# Editing a minibinder against a bacterial HicB family protein

Target, a HicB family protein or one domain of it: MKYLDYKGYTGSIEYNHDDNLLYGKVLGIQGLISYEGLTGQELENDFKEAINVYLADCKEAGKTPEKPYKGSFNVRISASLHQKAALLAREAKMSLNNFVAESIRLRVTKEKV

Starting binder, 81 residues: MFKFKIVKREGDKIFLKVSDENGNFKARLKLNLKEGRWKVRYMDEKKYVNISGKFDPEKSLDDIIEKVLKEFEEALKELLQ

Structure prediction before any mutation:
């Protein structure tokens, strides 16, 4: 699935068949920035405008714009998986954290994201 | 009841400032009268919200604003929980 991208922000693309309306929202932020359009071009224009307005509003308010995807997050896995991952990390002479990060990198690379 | 003030008009677009009766709640509203679309944006200490919706352009301006603000207030309550 493709995403919109502008100034480091990623946006979803969704379709409402009943209203024949494309819409979406900015991903990876705590705030909510939505956009819409009747065509793909209108959708993209509205997305970029919403980001530009957001950045201008932040500047006017003296606030630092929220950055999506900081590279840190929490996960919850089964105890069995946790143990297996820890043992494999030990065998590879790396920390569990580095083992998890490398595992994510490999999967993302495999999917060609 | 929200209070509003039209701050400018550019063709089919109307821009408004929105506050509560005490002047405490502040948002910005944009109406596109040709396309029947609205946008409301709001910022406080924790969150920025910019959402859109539809309205019936054949309704009076006052009716449009009242309905849009009610819809926005409901959406904001869900987001600020």
């Amino acid at each position: 699935m493709k995403y919109l991208d502008y100034k480091g922000y990623t946006g979803s693309i969704e379709y409402n068949h009943d209203d024949n309306l494309l819409y979406g929202k900015v991903l990876g932020i705590q705030g909510l920035i939505s956009y819409e359009g009747l065509t793909g071009q209108e959708l993209e224009n509205d997305f970029k405008e919403a980001i530009n307005v957001y950045l201008a509003d932040c500047k006017e308010a003296g606030k630092t714009p929220e950055k999506p995807y900081k590279g840190s997050f929490n996960v919850r896995i089964s105890a069995s998986l946790h143990q297996k991952a820890a043992l494999l990390a030990r065998e590879a002479k790396m920390s569990l954290n580095n083992f998890v990060a490398e595992s994510i990198r490999l999967r993302v690379t495999k999917e060609k994201v | 009841m929200f209070k509003f003030k039209i701050v400018k008009r550019e063709g089919d677009k109307i821009f408004l400032k929105v506050s509560d009766e005490n002047g405490n709640f502040k948002a910005r509203l944009k109406l596109n009268l040709k396309e029947g679309r609205w946008k409301v944006r709001y910022m406080d200490e924790k969150k920025y919200v910019n959402i859109s919706g539809k309205f019936d352009p054949e309704k009076s301006l006052d009716d449009i604003i009242e309905k849009v603000l009610k819809e926005f207030e409901e959406a904001l309550k869900e987001l600020l929980q």

The site comprises a target strand, L32 to E36, and a neighbouring helix bearing acidic D46 and D57 alongside V53 and Y54. The binder pairs its fifth strand with the target strand, while side chains from its fourth reach the helix. All structures and binding changes here are computational predictions, not measurements.

Each trial edits the parent, meaning the best design so far. Edits always name binder residues.

## Trial 1: K39G + I51A

With K39G + I51A, the modelled interface deteriorates sharply. In the parent, binder K39 on the fourth strand forms a salt bridge with target D46, and binder I51 on the fifth rests against target L32. The variant cannot be placed reliably on the target. Lost charge, lost hydrophobic bulk or a strand loosened by glycine could each contribute.

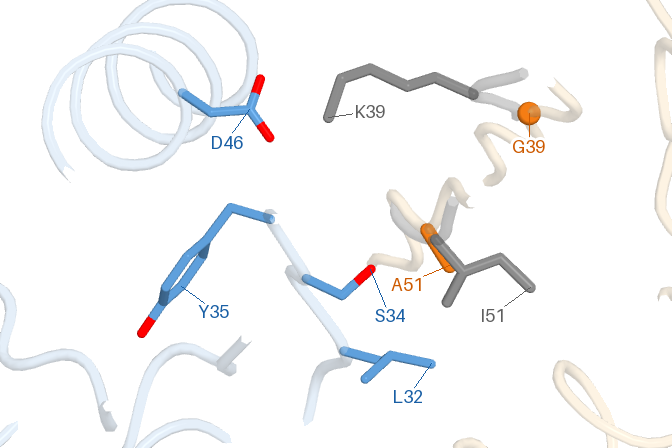
K39G and I51A near target L32, S34, Y35 and D46, with old side chains gray, new ones orange and target residues blue. Here and below, any dashes link polar atoms that lie close in one sampled model; some don't hold up in repeat predictions, and the text doesn't count them.

## Trial 2: Y48P + L79I

Y48P + L79I is predicted to be severely damaging. Binder Y48, on the fifth strand, pairs its backbone with target L32, lies against I33, Y54 and D57, and hydrogen-bonds to D57. L79, on the binder's helix, meets target L32. No dependable complex emerges. Proline is the likelier cause, since it lacks both the ring and a backbone NH for strand pairing.

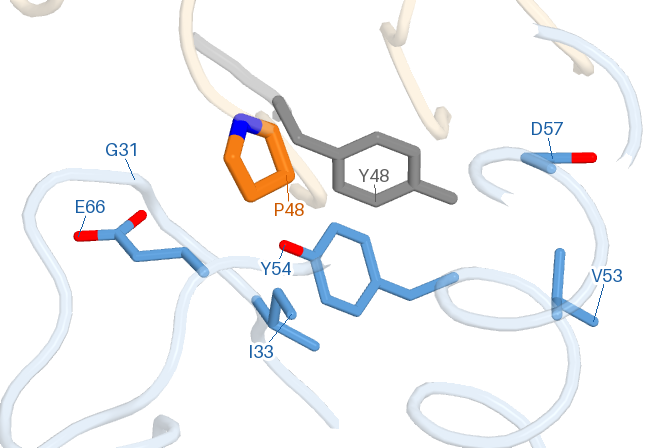
Y48P beside target I33, V53, Y54 and D57.

## Trial 3: N50Q + K54R

The N50Q + K54R variant is expected to be a stronger binder and becomes the parent. On the fifth strand, binder Q50 keeps the backbone pairing with target L32 and S34. Its longer side chain now reaches target I33, A50 and V53 and hydrogen-bonds to the A50 backbone, plausibly tying the binder to strand and helix at once.

Binder position 54 exchanges a salt bridge with target D19 for contact with L38. Binder R28 and R37 also gain salt bridges, to target D57 and D46 respectively. Neither edit can be credited alone.

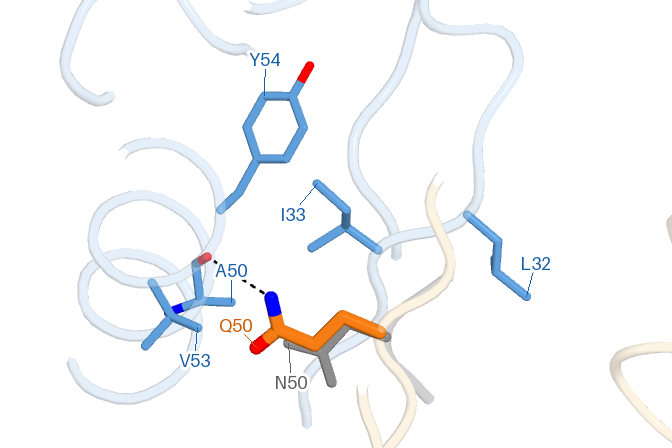
N50Q among target L32, I33, A50, V53 and Y54.

## Trial 4: V7I + S52P

V7I + S52P is predicted to be tolerated, and the parent stays. Binder position 7, on the first strand, makes no lasting target contact in either form. Binder S52 only grazes the target, whereas proline settles against target S34, Y35 and E36. This part of the fifth strand evidently accommodates a ring, though the closer contact brings no clear gain.

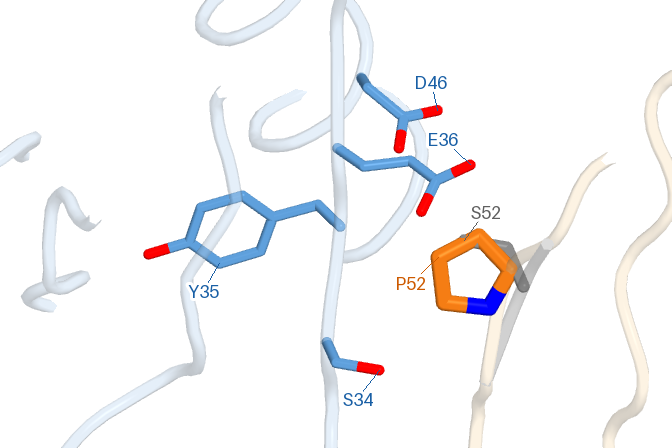
S52P next to target S34, Y35, E36 and D46.

## Trial 5: Y48R + R54K

Y48R + R54K is predicted to diminish binding greatly. The binder shifts, and its R48 leaves the tyrosine's site to touch target Q30 and hydrogen-bond to the I29 backbone, close to the like charge of K25. Binder K54 regains target D19, but binder R37 and R41 lose their salt bridges and Q50 its pairing with target S34. Because the starting design also has K54, suspicion falls mainly on Y48R.

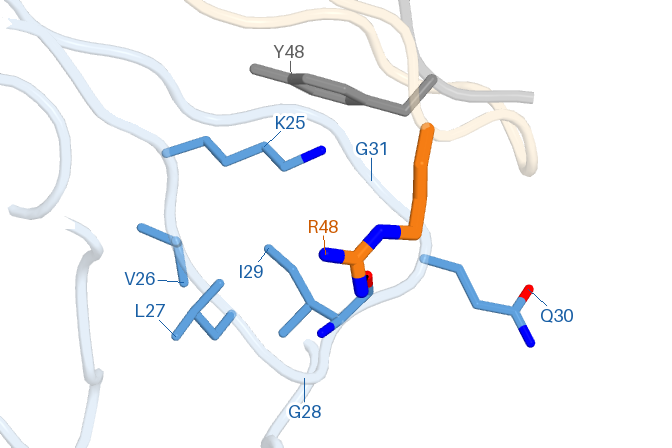
Y48R near target K25, I29 and Q30, with the old binder laid onto the new pose.

## Trial 6: Y48I + L79H

Y48I + L79H is far inferior by the score. Binder I48 preserves the pairing with target L32 and the contacts with I33 and Y54, but no longer touches or hydrogen-bonds to D57. Binder H79 brings a polar ring against hydrophobic target L32, and Q50 loses its packing with target A50. Strand pairing and hydrophobic bulk may be insufficient at position 48, although the histidine could share the blame.

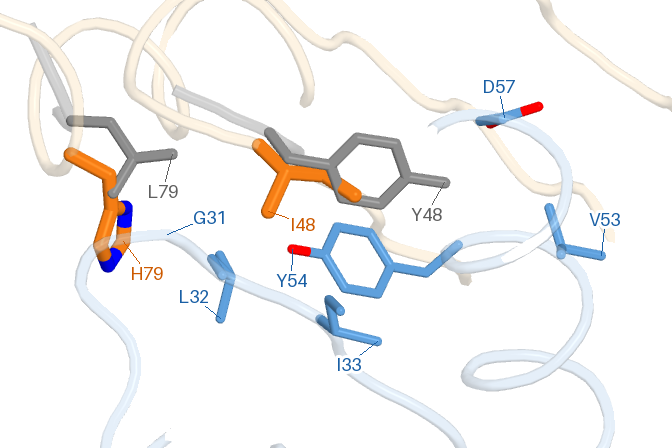
Y48I and L79H around target L32, I33, Y54 and D57.

## Trial 7: R37Q + Y48R

The design carrying R37Q + Y48R is expected to be a much weaker binder. Glutamine removes the fourth-strand charge that pairs with target D46, while arginine replaces the ring lying against target I33 and Y54. The model finds no trustworthy arrangement. The result echoes trial 5 and leaves the cost of R37Q itself unknown.

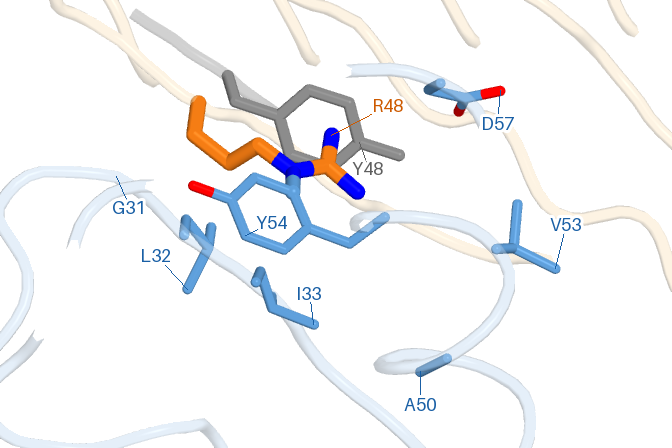
Y48R with target L32, I33, Y54 and D57.

## Trial 8: G53E + R54E

After G53E + R54E, the modelled interface deteriorates markedly. On the binder's fifth strand, E53 only skims target E36, as glycine does, and E54 gives up the contact with target L38. Binder R37 also loses its salt bridge to target D46. Repulsion is a reasonable explanation, since both new carboxylates sit near an acidic surface.

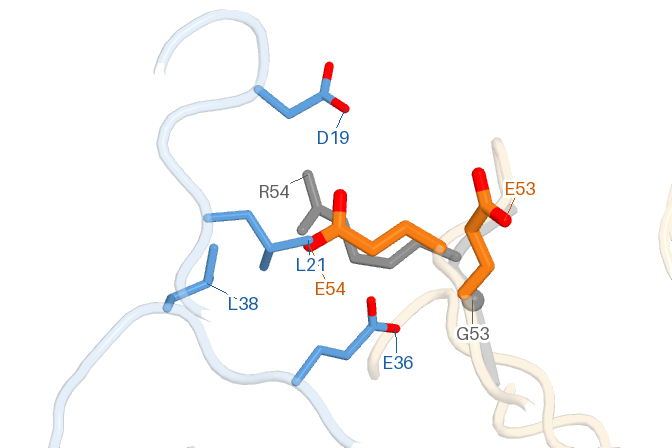
G53E and R54E near target D19, L21, E36 and L38.

## Trial 9: M43I + S52E

M43I + S52E is predicted to be highly damaging. The parent's M43, on the fourth strand, stretches across target D57, C58 and K63, while its S52 lies close to target E36 and D46. The variant has no convincing docked position. Branched isoleucine may lack methionine's reach, and glutamate would add negative charge beside acidic neighbours.

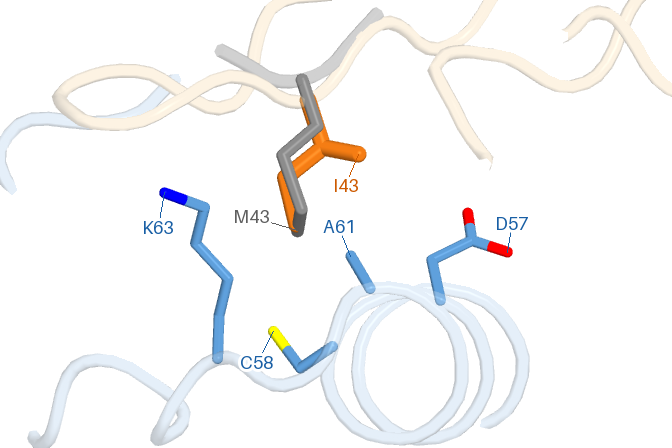
M43I beside target D57, C58, A61 and K63.

## Trial 10: R37K + L79V

R37K + L79V leaves predicted binding essentially unchanged, so the parent is retained. Binder K37 forms a salt bridge with target E42 in place of arginine's with D46. Binder V79 sits against target L32, which the parent's leucine only brushes. Each edit conserves chemical character, and the acidic helix appears to offer a positive side chain alternative partners.

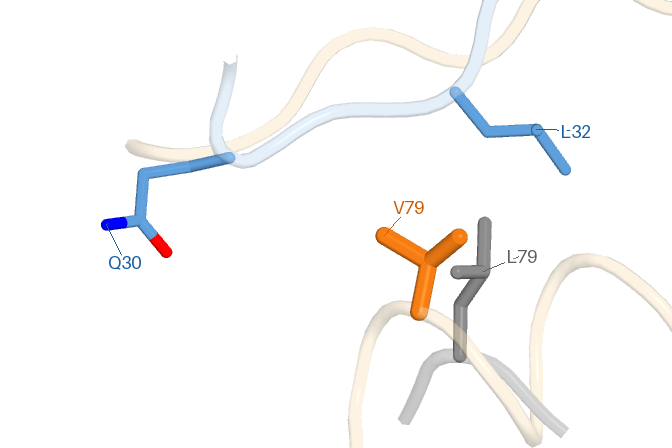
L79V near target Q30 and L32.

## Trial 11: R37Y + Q50E

R37Y + Q50E is expected to give a far weaker binder. Tyrosine cannot reproduce binder R37's salt bridge with target D46. Glutamate has the shape of binder Q50 but cannot ordinarily donate a hydrogen bond to the target A50 backbone, and it would bring a charge against target I33 and V53. With no reliable complex to inspect, both explanations remain inferences.

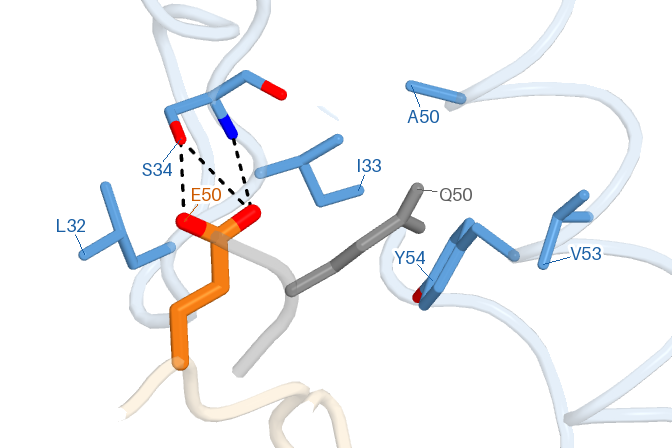
Q50E among target I33, S34, A50 and V53.

## Trial 12: M43I + R54V

M43I + R54V is inferior by the score. Binder I43 keeps contact with target K63 but not D57 or C58, and V54 has no persistent partner. Binder R28 and R37 lose their salt bridges to target D57 and D46. Shorter side chains seem to serve these positions less well. The milder decline than in trial 9, which shares M43I, suggests that S52E contributes to that earlier loss.

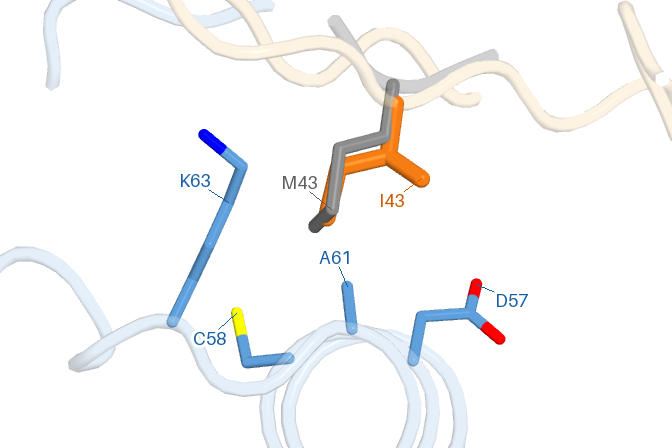
M43I facing target D57, C58, A61 and K63.

## Trial 13: R28A + Y48R

R28A + Y48R is predicted to diminish binding drastically. Alanine removes the third-strand side chain that bridges to target D57 and E60, and binder position 48 again loses its ring. The binder's placement becomes uncertain. Every variant containing Y48R fares badly, so this result says little about R28 alone.

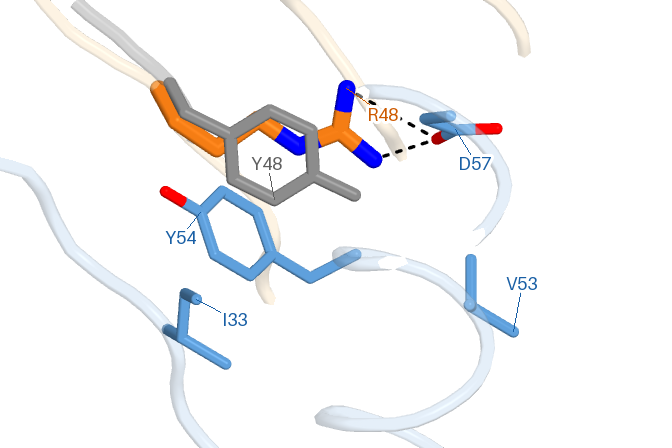
Y48R beside target I33, V53, Y54 and D57.

## Trial 14: R41F + V49A

R41F + V49A is about level with the parent by the score and is not carried forward. On the fourth strand, binder F41 keeps the contact with target V53 but gives up the salt bridge to D57. Binder A49, like valine, only lightly meets target L32, and binder R28 loses its bridge to target E60. Covering target V53 may matter as much as charge at position 41.

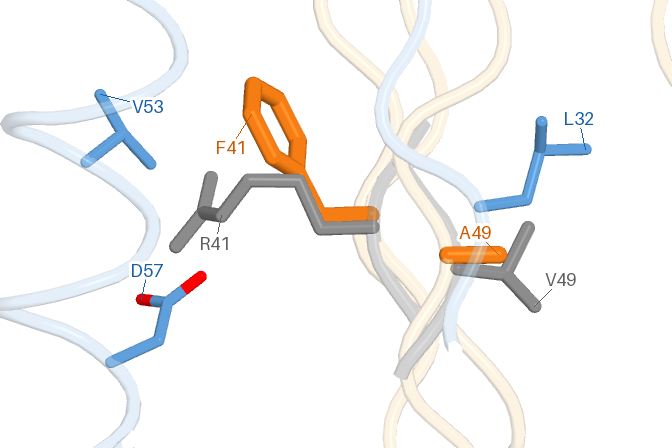
R41F and V49A near target L32, V53 and D57.

## Trial 15: K30N + K39M

K30N + K39M is predicted to be tolerated, without displacing the parent. Binder N30, on the third strand, forfeits lysine's salt bridge with target E49. Binder M39 trades the bridge to target D46 for contact with V53, while binder R41 moves against target D57. The added packing may offset the lost charge pairs.

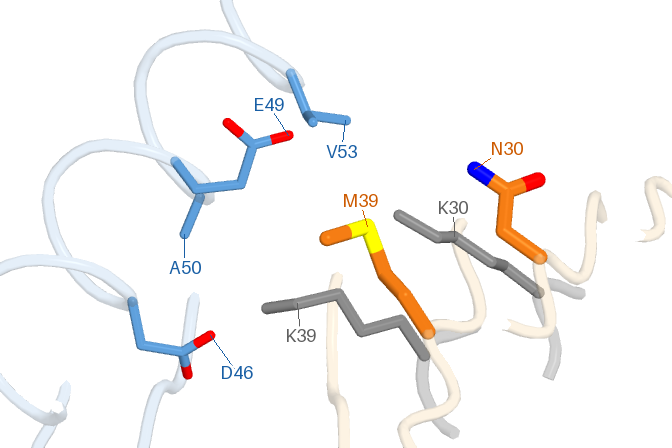
K39M and K30N by target D46, E49, A50 and V53.

## Trial 16: K39R + E71R

K39R + E71R is predicted to boost binding, and both edits are kept. Where lysine pairs only with target D46, binder R39 bridges to D46 and E49 and lies along E49, A50 and V53. Binder S52 gains a hydrogen bond to target D46 and R41 rests against D57, although R28 loses its bridge to D57.

Position 71, on the binder's helix, has no stable target contact before or after. The contacts therefore point to R39, but reversing the charge at 71 could also help against this acidic target.

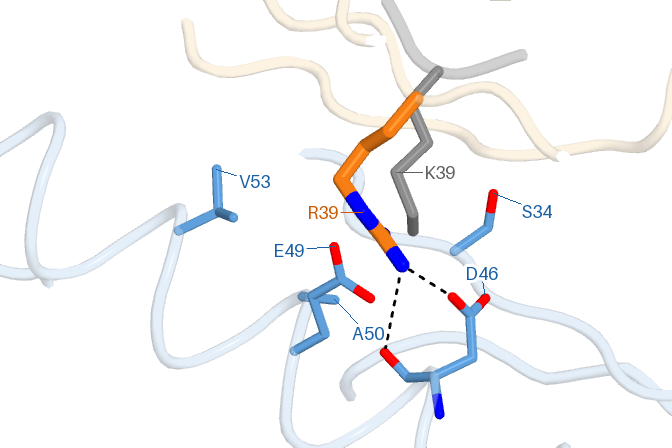
K39R with target S34, D46, E49, A50 and V53.

## The resulting design

Best design overall: MFKFKIVKREGDKIFLKVSDENGNFKARLKLNLKEGRWRVRYMDEKKYVQISGRFDPEKSLDDIIEKVLKRFEEALKELLQ

It carries N50Q + K54R from trial 3 and K39R + E71R from trial 16. It is expected to be a stronger binder than the starting design, and its interface is predicted with confidence.

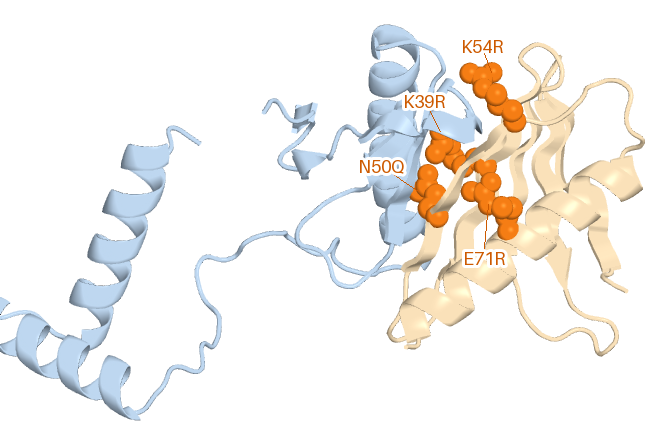
The final complex, with the target pale blue, the binder pale orange and side chains that differ from the start as orange spheres.

## What this target wants from a binder

The predictions favor a strand paired with target L32 and S34 through binder positions 48 and 50. Position 48 is best left as tyrosine, whose ring covers target I33 and Y54 and whose hydroxyl can bond to D57. Position 50 suits glutamine, which is neutral and long enough to reach the target A50 backbone. Flexible methionine at 43 extends the interface to target C58 and K63.

Around this core, the predictions favor long, positive side chains facing the acidic helix. Binder R39 combines salt bridges with packing, R37 pairs with target D46, and R54 meets target L38 and E42. Binder R28, K30 and R41 add charge pairs, though variants uncharged at 30, 39 or 41 can hold their ground when hydrophobic contact is kept or gained.

Since all edits come in pairs, the cautions are inferences. The predictions argue against replacing binder Y48, shortening M43 or R54, stripping positions 39 and 51 of bulk together, and placing acidic residues at 50 or 52 to 54.